Side-chain substitutions in a nanobody against a Pseudomonas short-chain dehydrogenase

The target, a Pseudomonas short-chain dehydrogenase or possibly one domain of it: MSDQVIPRYLPIDTYDAESPVLFINTQKELSDMAACAMHRFVVVRDLADTFSSLDLKGISDCDLTRITSAVHLLMREGCAILNVIQTRALQREEGFKTAL

The starting nanobody (VHH): QVQLVESGGGLVQPGGSLRLSCAASGFTFRDYEMNWVRQPPGKGLEWVSAIKQDEKTKYYADSVEGRFTIIRDNDKKMVYLQMTSLKTEDTAVYYCARVVPYDSSETIVPMTPEGQGTQVTVSS

Backbone model:
Amino acid sequence: MSDQVIPRYLPIDTYDAESPVLFINTQKELSDMAACAMHRFVVVRDLADTFSSLDLKGISDCDLTRITSAVHLLMREGCAILNVIQTRALQREEGFKTAL
Amino acid sequence: QVQLVESGGGLVQPGGSLRLSCAASGFTFRDYEMNWVRQPPGKGLEWVSAIKQDEKTKYYADSVEGRFTIIRDNDKKMVYLQMTSLKTEDTAVYYCARVVPYDSSETIVPMTPEGQGTQVTVSS
Repeated sequence: MSDQVIPRYLPIDTYDAESPVLFINTQKELSDMAACAMHRFVVVRDLADTFSSLDLKGISDCDLTRITSAVHLLMREGCAILNVIQTRALQREEGFKTAL
Repeated sequence: QVQLVESGGGLVQPGGSLRLSCAASGFTFRDYEMNWVRQPPGKGLEWVSAIKQDEKTKYYADSVEGRFTIIRDNDKKMVYLQMTSLKTEDTAVYYCARVVPYDSSETIVPMTPEGQGTQVTVSS
């Protein structure tokens, strides 16, 4: 079974229904992919910072669900990109060792 | 209005061949990388093949490498997928898709099916 081959485009299932599907371009420079993942994590961090300073007594269940869904989406995308980065880094390490 | 119309699917036996076609309109076809994606029964979309604007640079998923050939004709605004040595695992609805040009920071790429797709069924 081929377990190290990453397809050029890897789907991110951000939705369980028949919505449009987003793909990771697995061939981007690792630095560009890292920036993309970091941006998502930074947005989540900034949201958490904001909530740590808010009075949440007035927040609705509907608002909390919307915020949690956004965090979940950003974290799913960031982690999916990181998984590709990790796989490519391992492949580069193997390629470097064999190229001498 | 952007249109991608897929055709050429059908029922074939394992080991058989099919040629899929995709007719494009409503956008500057030669400016886009063109792709085939497929949706197996009960599963999400998976990427199959890509061809760059130069009509020469081609990429394939490992599962179809050596069996499928992607072809494009920029003058006719057509994309083709020549499929040979078909397996039951190739059963899916096949869509052509364009990669929307983004700036150099495009790690996440939308490949939304814009047509109805064409059904390929491989069974004994």

The site combined the target's N-terminal stretch from Val5 to Ile12, a loop and strand from Ser19 to Asn25, nearby Lys28, and a helical surface including Met33, Cys36, Arg40, Glu77 and Ile81. The nanobody's CDR3 loop ran along the strand, with Thr107, Val109 and Met111 making backbone hydrogen bonds to target Asn25, Phe23 and Val21, respectively. Binder Glu33, Trp47, Tyr59 and Asp62 met the N-terminal stretch. Numbering is sequential along each chain and follows no antibody scheme.

All structures and binding outcomes here came from computational prediction, and none was measured. Each variant was compared with its parent, the best design up to that point.

S105W+T107D reduced predicted binding and was dropped. Binder Thr107 had rested against target Met33, Cys36 and Ile81, whereas binder Ser105 only grazed target Lys28. The variant could not be placed reliably, so its contacts are unknown. Burying a carboxylate among nonpolar groups costs it its hydration, which is a plausible cause, although the bulky tryptophan may have contributed.

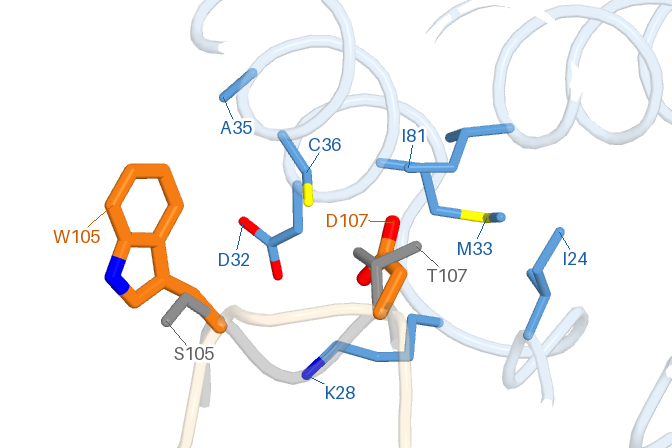
T107D and S105W, with old side chains in gray, new ones in orange, and target residues including Lys28, Met33, Cys36 and Ile81 in blue. Only one of the repeated predictions is pictured each time, with dashes for its possible hydrogen bonds; the description keeps to bonds found in a majority of the models.

T107I made the modelled interaction stronger, and this variant became the parent. Ile107 kept the backbone bond to target Asn25 and the contacts with Met33, Cys36 and Ile81, while also reaching Lys28 and Asp32. Next door, binder Glu106 gained a salt bridge to target Lys28. Isoleucine shares threonine's strand-friendly beta branching but is larger and nonpolar, so it probably filled this pocket better.

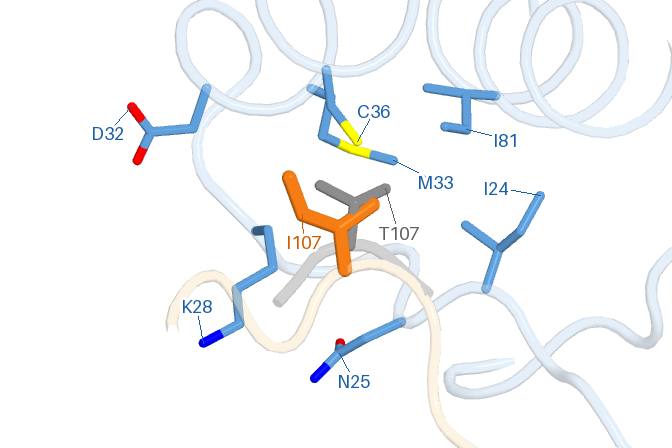
T107I among target Asn25, Lys28, Asp32, Met33, Cys36 and Ile81.

With E33V+Y59W+P113E, predicted affinity fell sharply. In the parent, binder Glu33 hydrogen-bonded to target Tyr9, Tyr59 lay against target Arg8, and Pro113 brushed target Val21. No dependable complex emerged for the variant. Valine cannot make glutamate's side-chain hydrogen bond, but that loss could not be separated from the other two changes.

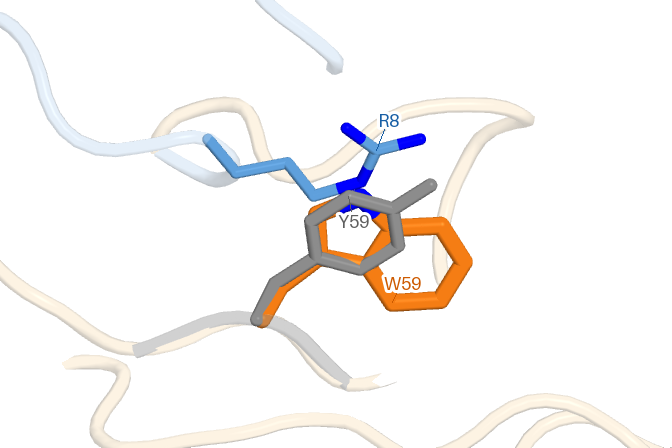
Y59W beside target Arg8, overlaid on the parent's pose.

E106W+I108W+T112V came out far behind in the prediction. It removed the binder's salt bridge to target Lys28, altered a threonine touching target Val21, and replaced Ile108, which had nestled among target Ile12, Leu22, Glu77 and Ile81. Tryptophan may have been too large for that space, though there was no trustworthy structure to confirm it.

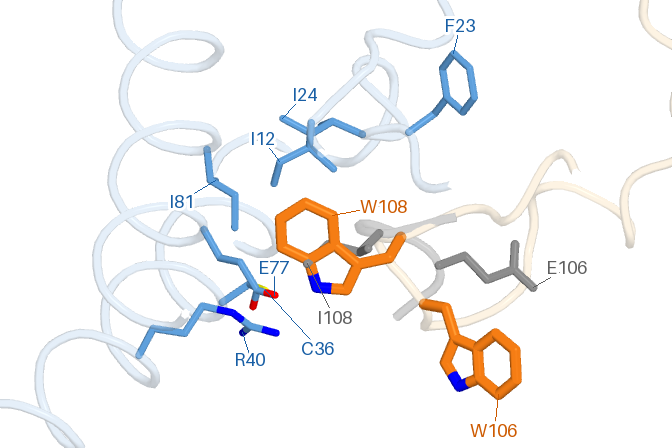
I108W and E106W with target Ile12, Cys36, Arg40, Glu77 and Ile81.

E33I+Y59Q+I108L was predicted to bind much more weakly, and its placement was uncertain. The binder gave up the carboxylate that bonded to target Tyr9 and the aromatic ring against target Arg8. Leucine at 108 looks conservative, but it branches at a different carbon, which can matter in a snug pocket. Any of the three could have been responsible.

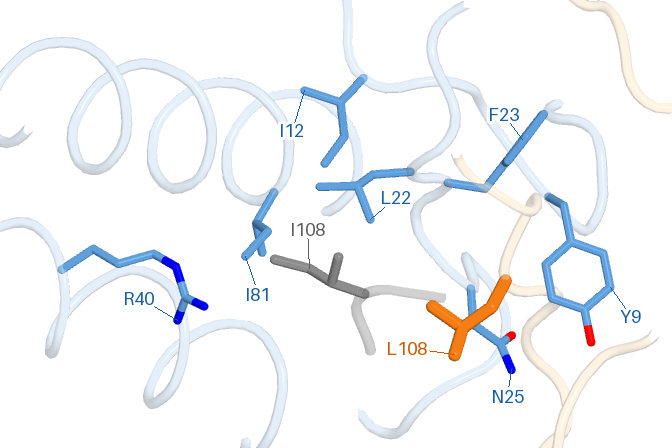
I108L overlaid on the parent's pose, near target Ile12, Leu22 and Ile81.

Y59D+I108L+V109W also greatly reduced predicted binding, leaving no clear binding mode. Binder Val109 had sat in the middle of the paired strand, bonded through its backbone to target Phe23 with its side chain against target Tyr9. A tryptophan there might have pried the strands apart, but the lost ring at 59 and the reshaped side chain at 108 were also candidates.

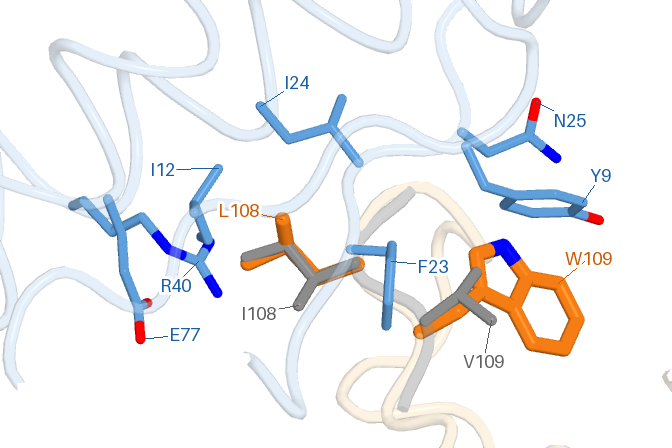
I108L and V109W with target Tyr9, Ile12, Phe23 and Glu77.

I107H, on its own, made the modelled interaction far weaker, so the T107I design remained the parent. The isoleucine had fitted against target Met33, Cys36 and Ile81, and the histidine variant could not be positioned with confidence. A flat, polar ring probably suited this pocket poorly, suggesting that added size alone was not what had helped.

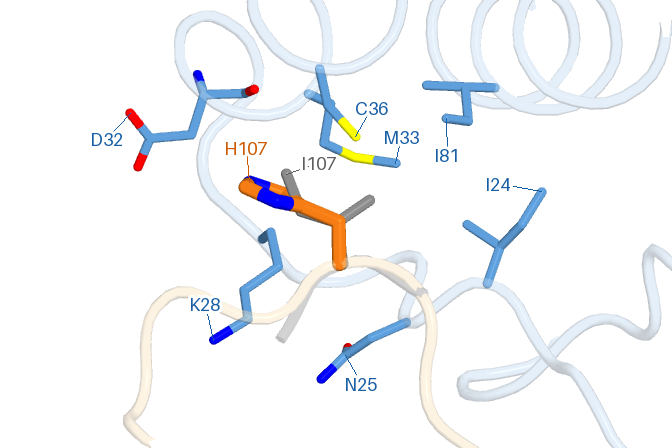
I107H among target Lys28, Asp32, Met33, Cys36 and Ile81.

With E106A+P110I, predicted affinity rose substantially, and both substitutions were carried forward. Ala106 gave up the salt bridge to target Lys28, and Ile110 made only glancing contact with target Pro20, Val21 and Leu22, so the local contacts explain little. The gains appeared elsewhere: binder Tyr102 settled against target Leu22 and hydrogen-bonded to Glu77, while binder Val109 added side-chain contact with target Phe23. Removing proline's backbone constraint may have let the loop seat better, but neither substitution was tested alone.

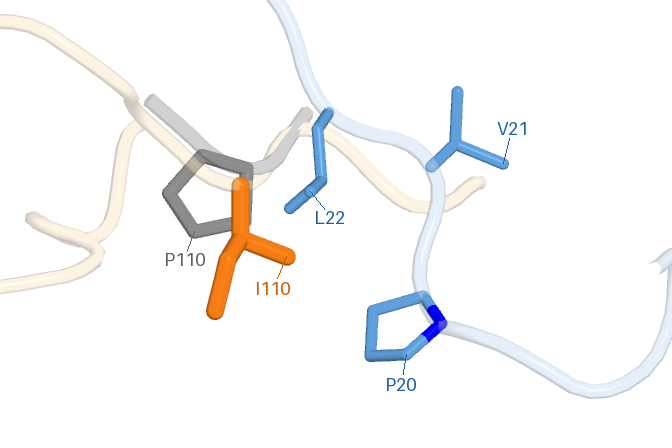
P110I beside target Pro20, Val21 and Leu22.

D103Q left predicted binding essentially unchanged and was not kept. Binder Asp103 had only skimmed target Arg40, and the glutamine lightly touched both Arg40 and Cys36. Opposite charges can look important when they are neighbors, but this pair apparently contributed little that a neutral amide could not replace.

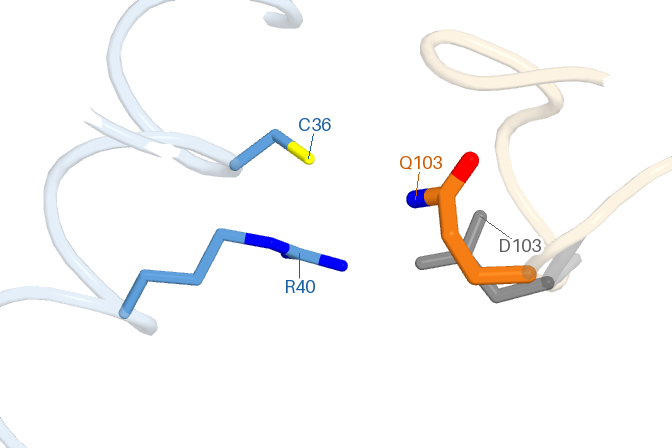
D103Q near target Cys36 and Arg40.

T112K came out about level in the prediction, and the parent stayed. Binder Thr112 had leaned on target Val21 and hydrogen-bonded to its backbone, whereas lysine made only faint contact. The lost bond had no evident cost, perhaps because water can substitute for it at the edge of an interface.

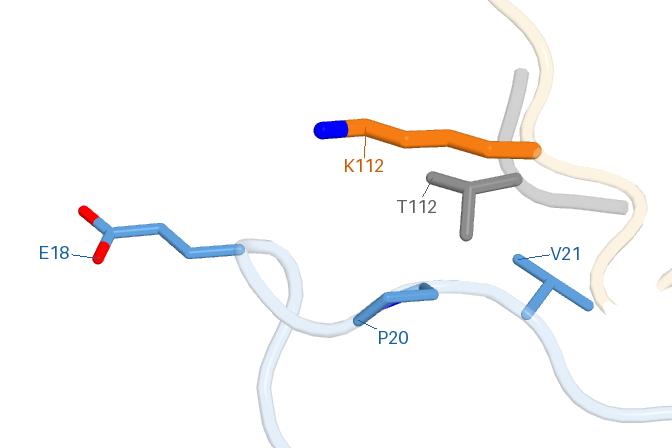
T112K with target Glu18, Pro20 and Val21.

I107D was predicted to bind far more weakly. Asp107 retained the backbone bond to target Asn25 and still touched Lys28 and Cys36, but it lost Asp32, Met33 and Ile81. A new backbone hydrogen bond between binder Ser105 and target Lys28 did not compensate. The likely penalty was lost hydrophobic contact plus a negative charge near target Asp32. This also supported the suspicion about aspartate in S105W+T107D.

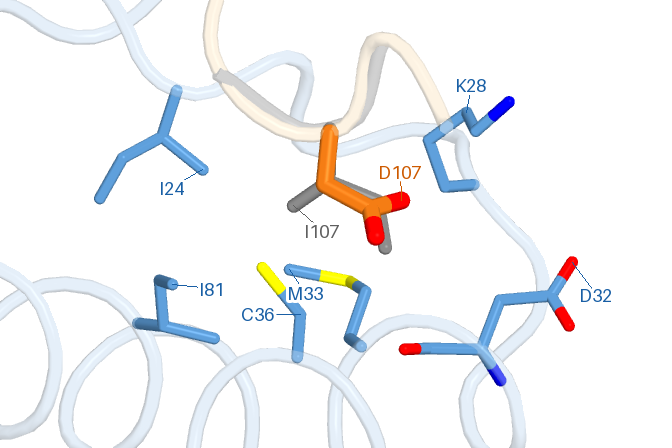
I107D among target Lys28, Asp32, Met33, Cys36 and Ile81.

After Y102R, predicted affinity was about the same, and tyrosine was retained. The binder exchanged contact with target Leu22 and a hydrogen bond to Glu77 for a salt bridge to that same glutamate. The arginine also came close to positively charged target Arg40, so repulsion and lost packing may have cancelled the new attraction.

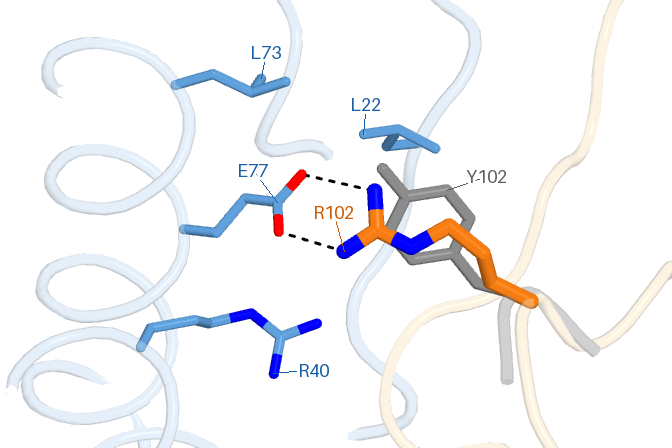
Y102R with target Leu22, Arg40, Leu73 and Glu77.

V99K+S105N+T112Q improved predicted binding and became the parent. Binder Val99 had scarcely reached target Tyr9, but the longer lysine lay against it and formed a hydrogen bond. Binder Glu33 lost its packing against that tyrosine while keeping its own hydrogen bond. Asn105 gained a backbone hydrogen bond with target Lys28, and Gln112 preserved threonine's interactions with target Val21. The new contacts at 99 and 105 offer a reasonable explanation, although no substitution was isolated.

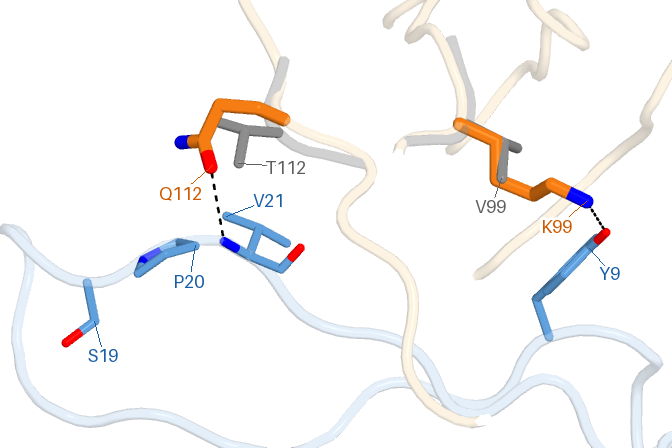
T112Q and V99K with target Tyr9, Ser19, Pro20 and Val21.

V109S caused a steep fall in predicted affinity, and the complex was no longer reliably defined. The binder's valine had contacted target Tyr9 and Phe23. Serine could in principle make the same backbone bond, so the loss probably reflected valine's nonpolar bulk against those rings and its preference for a strand conformation.

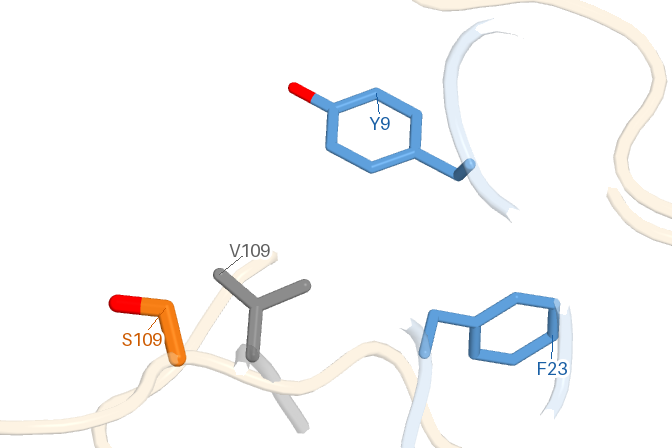
V109S overlaid on the parent's pose, beside target Tyr9 and Phe23.

With Y102M+I107M+M111V, the modelled interaction got much weaker, and no convincing arrangement was found. The binder lost the hydroxyl that bonded to target Glu77, took a more flexible side chain at 107, and shortened the residue that had reached target Tyr9 and Phe23 from position 111. All three replacements were hydrophobic, which suggests that shape mattered too, though the blame could not be divided.

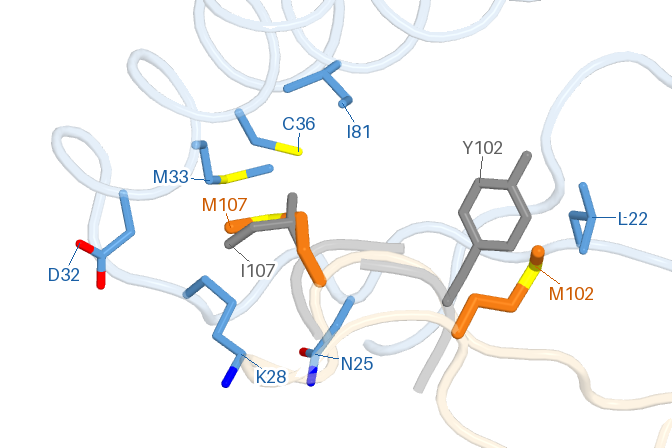
I107M and Y102M with target Leu22, Met33, Cys36 and Ile81.

Y59R+I110V made no appreciable difference to predicted binding and was not adopted. Binder Arg59 still lay against target Arg8 despite their like charges, and Val110 touched target Pro20 as isoleucine did in this parent. Arginines can stack through their flat guanidinium groups, which may explain the tolerance.

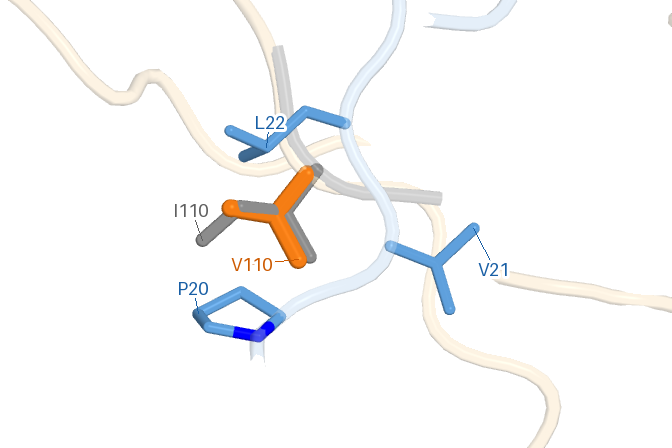
I110V beside target Pro20, Val21 and Leu22.

The best design overall carried V99K+S105N+E106A+T107I+P110I+T112Q and was predicted to bind far more tightly than the starting nanobody, with a confidently modelled interface.

Its sequence: QVQLVESGGGLVQPGGSLRLSCAASGFTFRDYEMNWVRQPPGKGLEWVSAIKQDEKTKYYADSVEGRFTIIRDNDKKMVYLQMTSLKTEDTAVYYCARKVPYDSNAIIVIMQPEGQGTQVTVSS

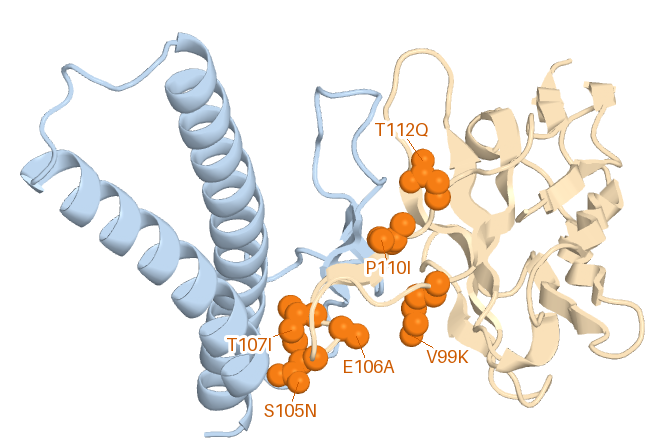
The whole final complex, with the target in pale blue, the binder in pale orange, and side chains that differ from the start as orange spheres.

For this target, the predictions favored a CDR3 that paired its backbone with target Val21, Phe23 and Asn25 and anchored that pairing with well-fitted nonpolar side chains. The clearest evidence was for binder Ile107 against target Met33, Cys36 and Ile81, and binder Val109 against target Tyr9 and Phe23. Binder Ile108 and Met111 completed this core, although they were only changed in combination. Alanine at 106 together with a branched aliphatic residue at 110 was favored over the original glutamate and proline.

Around the core, the favored design hydrogen-bonded to target Tyr9 through Glu33 and Lys99, to target Glu77 through Tyr102, and to target Lys28 through Asn105. Binder positions 59, 102, 103 and 112 each tolerated a different polar or charged residue, and the salt bridge at 106 was dispensable. The predictions argued against aspartate or histidine at 107, serine at 109 and, less certainly, tryptophan at 108 or 109 and nonpolar replacements for Glu33.